The starting design was a helical minibinder of 63 residues that laid its first and third helices against 7,8-dihydroneopterin aldolase from Candidatus Abyssubacteria.

Target: MQNNERITLKNMLLAGSIGVADWERKVPTRIEVDLELYADLKEACKSDDLNDTIDYAKAYELVNQVIKARHHNLIESVAEEVASAVLKLCDCQKVVVRVRKPHPPLSGMCDYAEVEIARHRGNRR

Starting design: GEEEMFMYNLDKQLENYSWAYSELNPEDTDQEVYDYFYSPEGEFYKIIKKDAEKLTKEWLKNQ

Helix 1 ran from the target's loop at H103 to C110, across strand residues T29 and R30, to A15 and P28. Helix 3 covered target W23 and V27 and reached the loop at P105 to S107. Every structure and binding outcome here came from computation, not experiment. Each mutant was made from, and compared with, the best design so far, the incumbent.

The first substitution, Y17F, removed the hydroxyl from a binder tyrosine in helix 1 that lay against target W23, V27, P28 and T29. The mutant scored level with the starting design, which stayed. Phenylalanine kept the same neighbours, so the hydroxyl apparently added little.

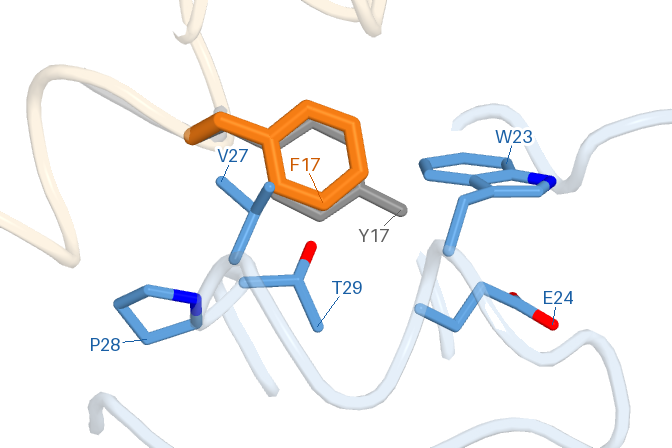
Y17F is shown with the old side chain gray, the new one orange, and target W23, V27, P28 and T29 blue. The close-ups each come from a single predicted structure, whose polar contacts are dashed; some don't hold up in repeat predictions, and the text doesn't count them.

E23M replaced a helix 1 glutamate that only grazed target A15. It scored above the starting design and became the incumbent. Methionine made no lasting target contact, though binder I48 now met target W23, binder E58 hydrogen-bonded to target S107, and binder W19 left target A15. The benefit was presumably indirect.

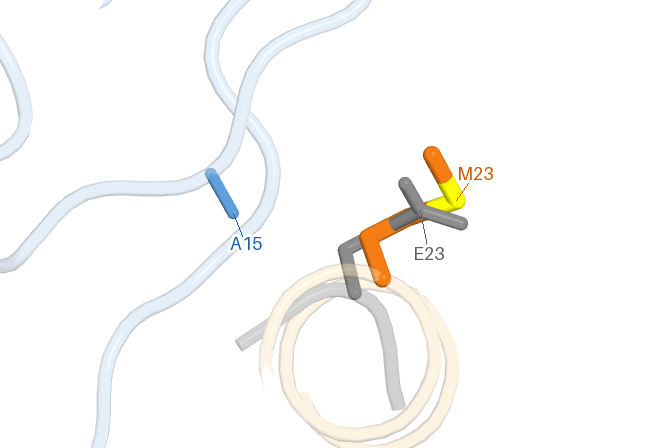
E23M is shown with target A15.

E4K reversed the charge of a helix 1 residue resting on target M109. The score hardly moved, and glutamate stayed. Lysine only brushed M109, suggesting that this contact mattered little.

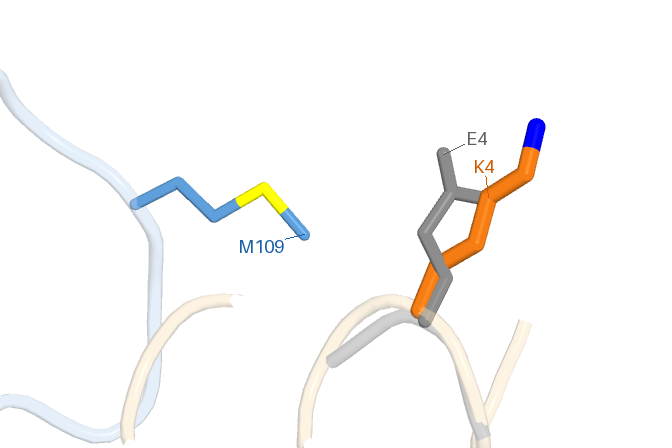
E4K is shown with target M109.

M5S+A20Q+F44Y changed a methionine on target G108 and M109, an alanine against target A15 and T29, and a helix 3 phenylalanine on target V27. This mutant scored far below the incumbent and could not be placed reliably on the target. Glutamine may have crowded the alanine's snug site, but no substitution could be singled out.

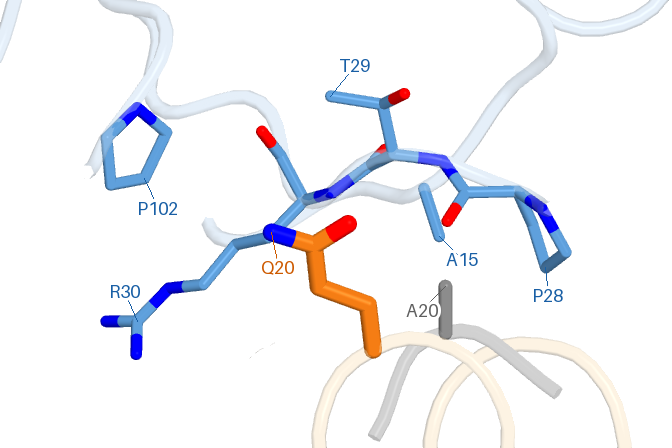
A20Q is shown with target A15, P28 and T29.

In helix 3, D51I replaced an aspartate that lay against target W23 and hydrogen-bonded to it. The score came in below the incumbent's. Isoleucine still touched W23 but made no bond, while binder I47 and I48 lost that ring and binder M5 lost target G108. Giving up the bond with nothing in exchange was the likely cost.

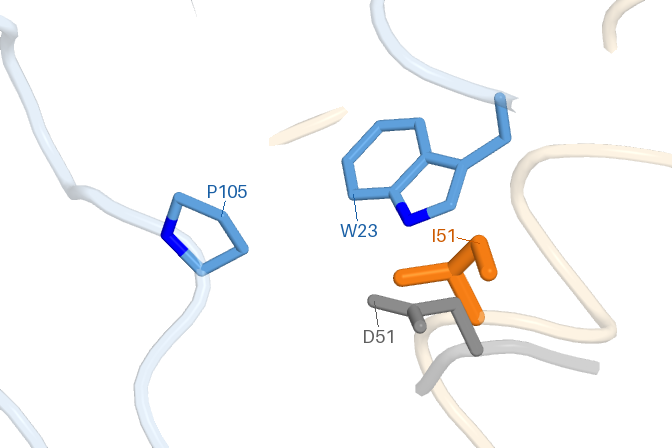
D51I is shown with target W23 and P105.

N16R+D51S+L55F altered that aspartate again, along with an asparagine that touched target R30 and bonded to the P102 backbone, and a leucine on target P105, L106 and S107. It scored far below the incumbent. Arginine brought its positive charge close to target R30, serine lost the W23 bond, and phenylalanine missed S107. Repulsion plausibly contributed, though it was not tested alone.

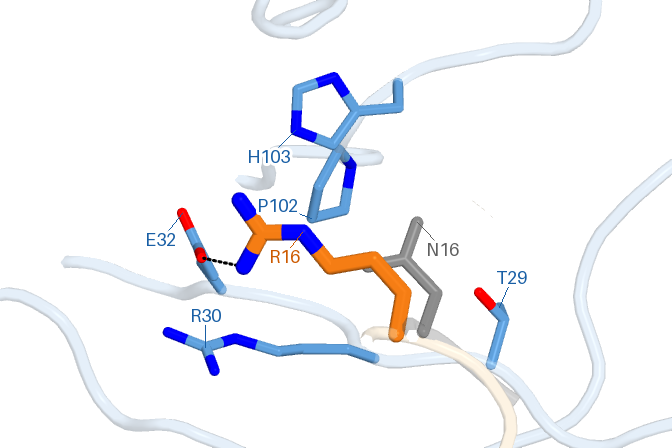
N16R is shown with target R30, P102 and H103.

Y17S removed the whole ring that lay on target W23, V27, P28 and T29. The mutant scored above the incumbent and was carried forward with E23M. Serine hydrogen-bonded to the target's P28 backbone, and binder W19, Y21 and I47 gained contact with target A15, P28 and V27, respectively. A small polar side chain probably satisfied the backbone while letting its neighbours settle in.

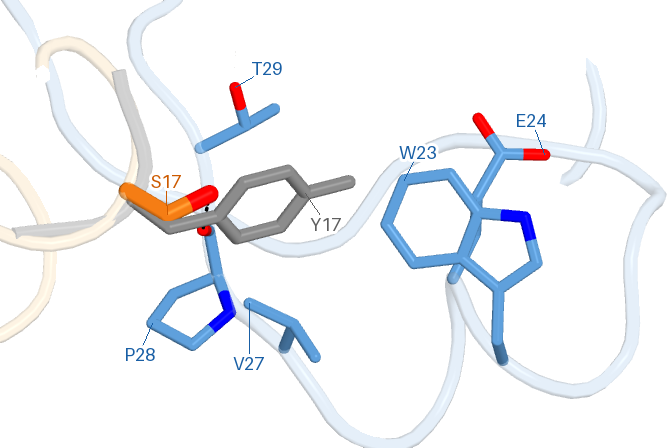
Y17S is shown with target W23, V27, P28 and T29.

Y8M+Y21G+L55V replaced a tyrosine that lay on target M109 and bonded to H103 and the C110 backbone, another tyrosine on target P28, and the leucine on target P105 and L106. Scoring far below the incumbent, it gave no trustworthy arrangement of the complex. Methionine lacks the bonding hydroxyl, and glycine and valine suit helices poorly, so any of them could have contributed.

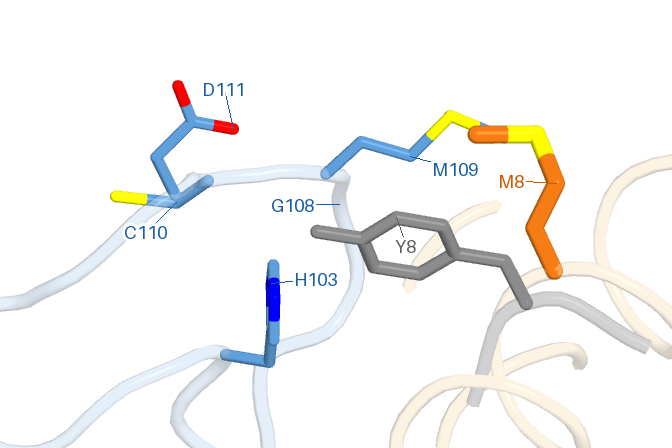
Y8M, laid onto the earlier design's pose, is shown with target H103, M109 and C110.

Q13Y exchanged a helix 1 glutamine that by now touched target W23 and hydrogen-bonded to T29. Its score fell far below the incumbent's. Tyrosine lay against target W23, H103 and P105, but the T29 bond disappeared and binder Y21 came off target P28. The bulky ring may have disturbed the seating of the helix.

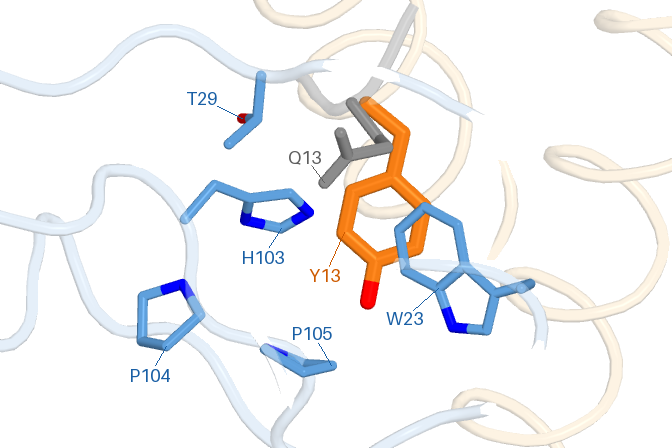
Q13Y is shown with target W23, T29, H103 and P105.

K12N+Q13E+F44Y changed the same glutamine, a lysine on target H103 and the phenylalanine on target V27. It scored on a par with the incumbent and was not kept. Asparagine gained a hydrogen bond to H103, glutamate kept W23 but lost the T29 bond, and tyrosine stayed on V27. The effects were either small or offset one another.

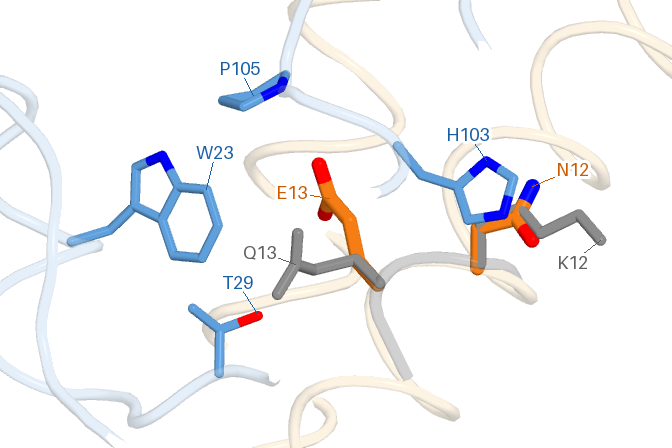
Q13E and K12N are shown with target W23, T29 and H103.

D51W put a large aromatic residue in place of the aspartate bonded to target W23. The score was essentially unchanged, so aspartate remained. Tryptophan lost the bond but spread across target W23, H103 and P105, and this broader packing may have supplied the compensation that isoleucine lacked.

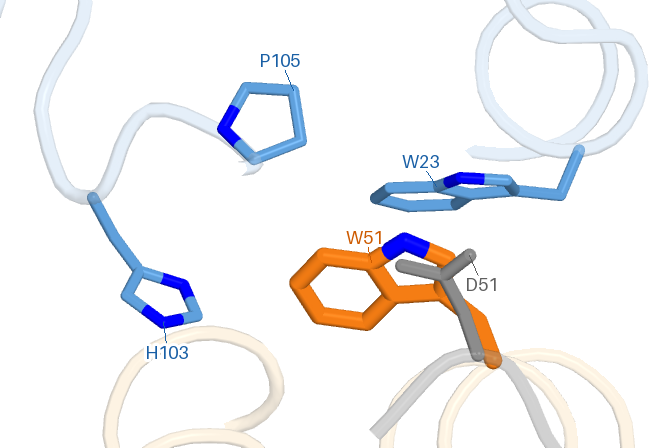
D51W is shown with target W23, H103 and P105.

Y8H+N16D+L24N spanned helix 1, changing the tyrosine at target H103, M109 and C110, the asparagine at target R30 and P102, and a leucine on target A15, P28 and K68. The combination scored far below the incumbent, and its placement on the target was uncertain. Aspartate might have been expected to suit R30, but losses at either end of the helix could have outweighed any attraction.

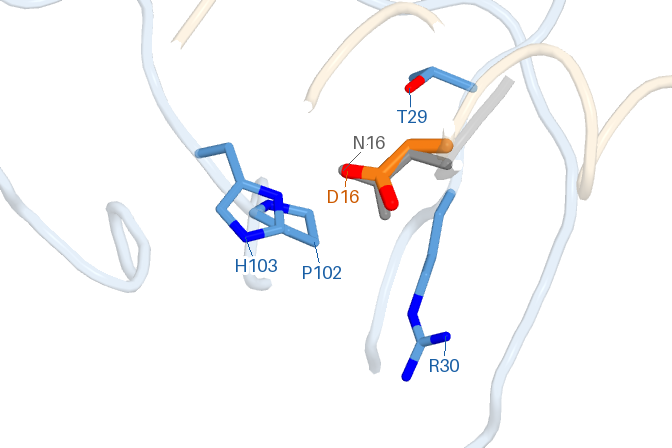
N16D is shown with target R30, P102 and H103.

N9L+N16L+F44Y replaced an asparagine that skimmed target L106 and G108, the asparagine at target R30 and P102, and the phenylalanine on target V27. This mutant scored above the incumbent, and all three substitutions were kept. Binder L16 traded the backbone bond for packing against target R30, P102 and H103, while binder L9 and Y44 touched what their predecessors had. Binder L55 also gained a backbone hydrogen bond with target S107. Leucine's fit against proline and the aliphatic part of arginine was a plausible explanation, but the credit belonged to the set.

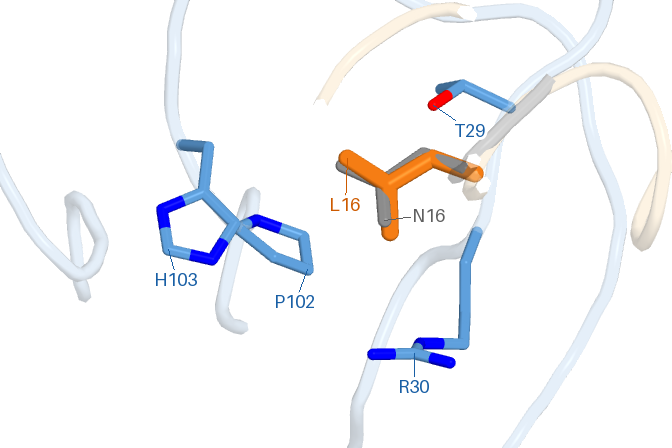
N16L is shown with target R30, P102 and H103.

L55V shortened the helix 3 leucine that lay on target P105 and L106 and made that S107 bond. It scored below the incumbent. Valine touched L106 and S107 but lost P105 and the bond, probably because it lacked leucine's reach.

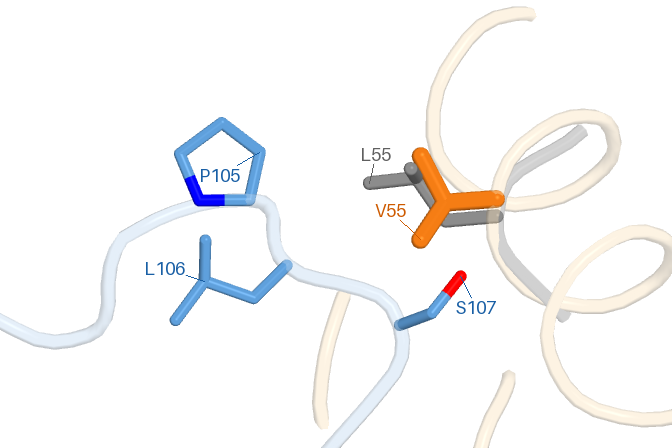
L55V is shown with target P105, L106 and S107.

Y21N replaced the helix 1 tyrosine resting on target P28. The score dropped far below the incumbent's. Asparagine scarcely reached the proline, and hydrogen bonds from binder Y8 to target H103 and binder L55 to target S107 were lost. Aromatic rings pack well on proline, and this one may have steadied the wider interface.

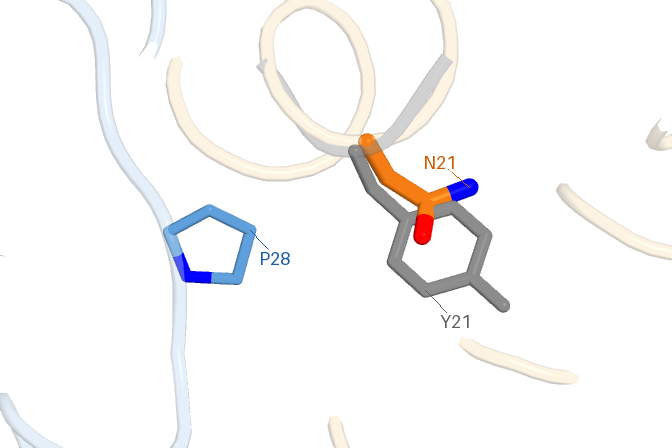
Y21N is shown with target P28.

L16I swapped the leucine on target R30, P102 and H103 for its isomer. The mutant scored below the incumbent. Isoleucine kept those neighbours and added target T29, but binder Q13 lost its bond to T29 and binder Y8 its bond to H103. Branching nearer the backbone perhaps nudged the helix.

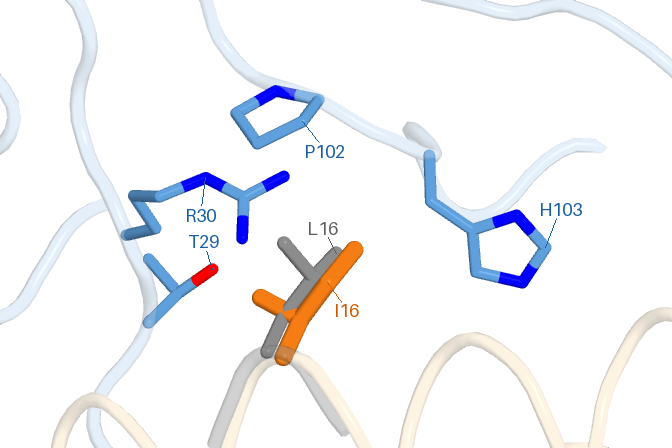
L16I is shown with target T29, R30, P102 and H103.

M5I changed the helix 1 methionine lying on target G108 and M109. It roughly tied with the incumbent, which stood. Isoleucine lost G108 but retained M109, which apparently provided enough hydrophobic contact here.

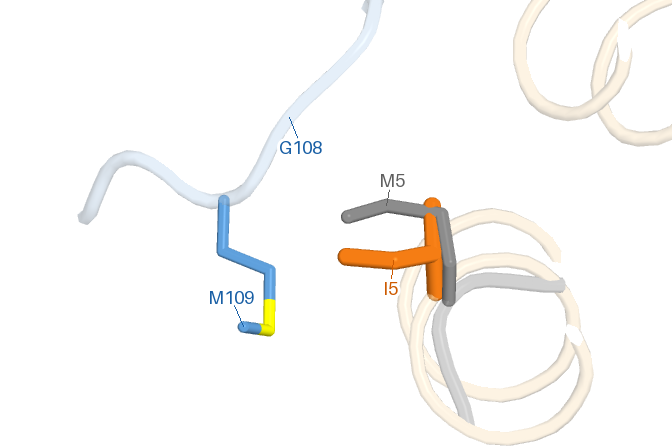
M5I is shown with target G108 and M109.

L9I+F37Q+Y44F altered the leucine grazing target L106 and G108, a helix 2 phenylalanine just touching target V27, and the tyrosine on that same valine. Together they scored far below the incumbent. Isoleucine brushed L106, glutamine had no stable contact, and phenylalanine stayed on V27. Elsewhere, binder Y8 lost its bond to target C110 and binder Q13 left target W23. The modest local changes did not explain so large a drop, and the binder's own packing may have suffered.

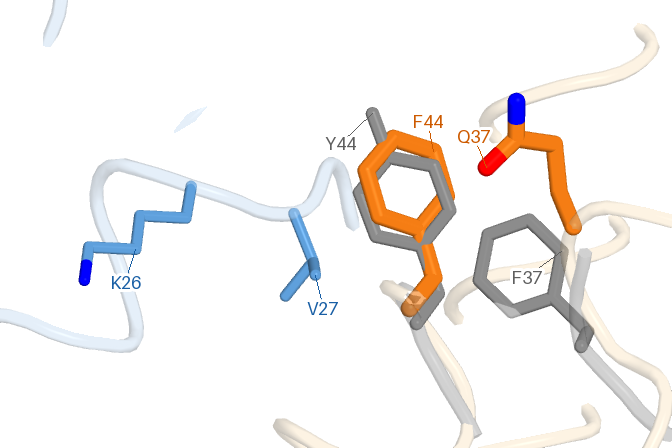
Y44F and F37Q are shown with target K26 and V27.

K12T replaced the helix 1 lysine against target H103. It scored about even with the incumbent and was set aside. Threonine kept the contact, which seemed to need neither length nor charge.

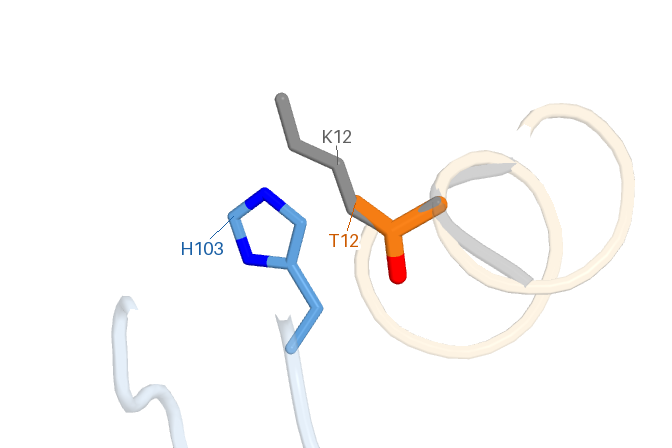
K12T is shown with target H103.

The best design overall was N9L+N16L+Y17S+E23M+F44Y, which scored far above the start and had a confidently predicted interface.

Final design: GEEEMFMYLLDKQLELSSWAYSMLNPEDTDQEVYDYFYSPEGEYYKIIKKDAEKLTKEWLKNQ

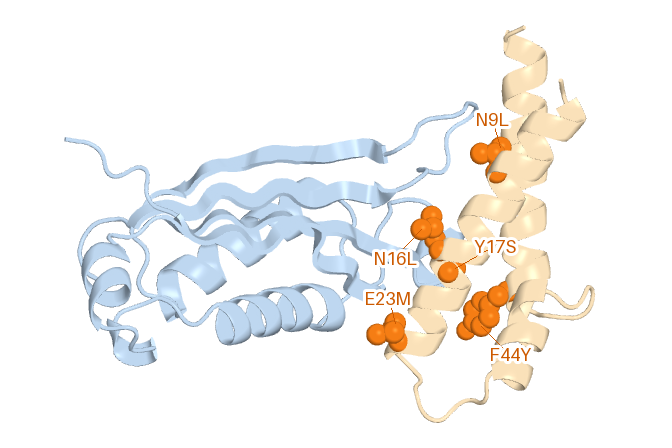
The final complex is shown with the target pale blue, the binder pale orange, and side chains that differ from the start as orange spheres.

Along binder helix 1, the predictions favored a small hydrogen-bonding serine at 17 for the target's P28 backbone, an aromatic ring at 21 over that proline, leucine over isoleucine at 16 against target R30, P102 and H103, and glutamine over tyrosine at 13. Binder Y8, W19, A20 and L24 also carried the modelled interface, though none was tested alone. On helix 3 they favored leucine at 55 against the target's loop and, at 51, either a hydrogen bond to target W23 or broad aromatic packing. Binder positions 4, 5 and 12 tolerated the single substitutions tried. The predictions argued against beta-branched residues at 16, 51 and 55 and, less certainly because they came in combinations, against positive charge beside target R30, bulk at binder position 20, and polar replacements for binder L24 or F37.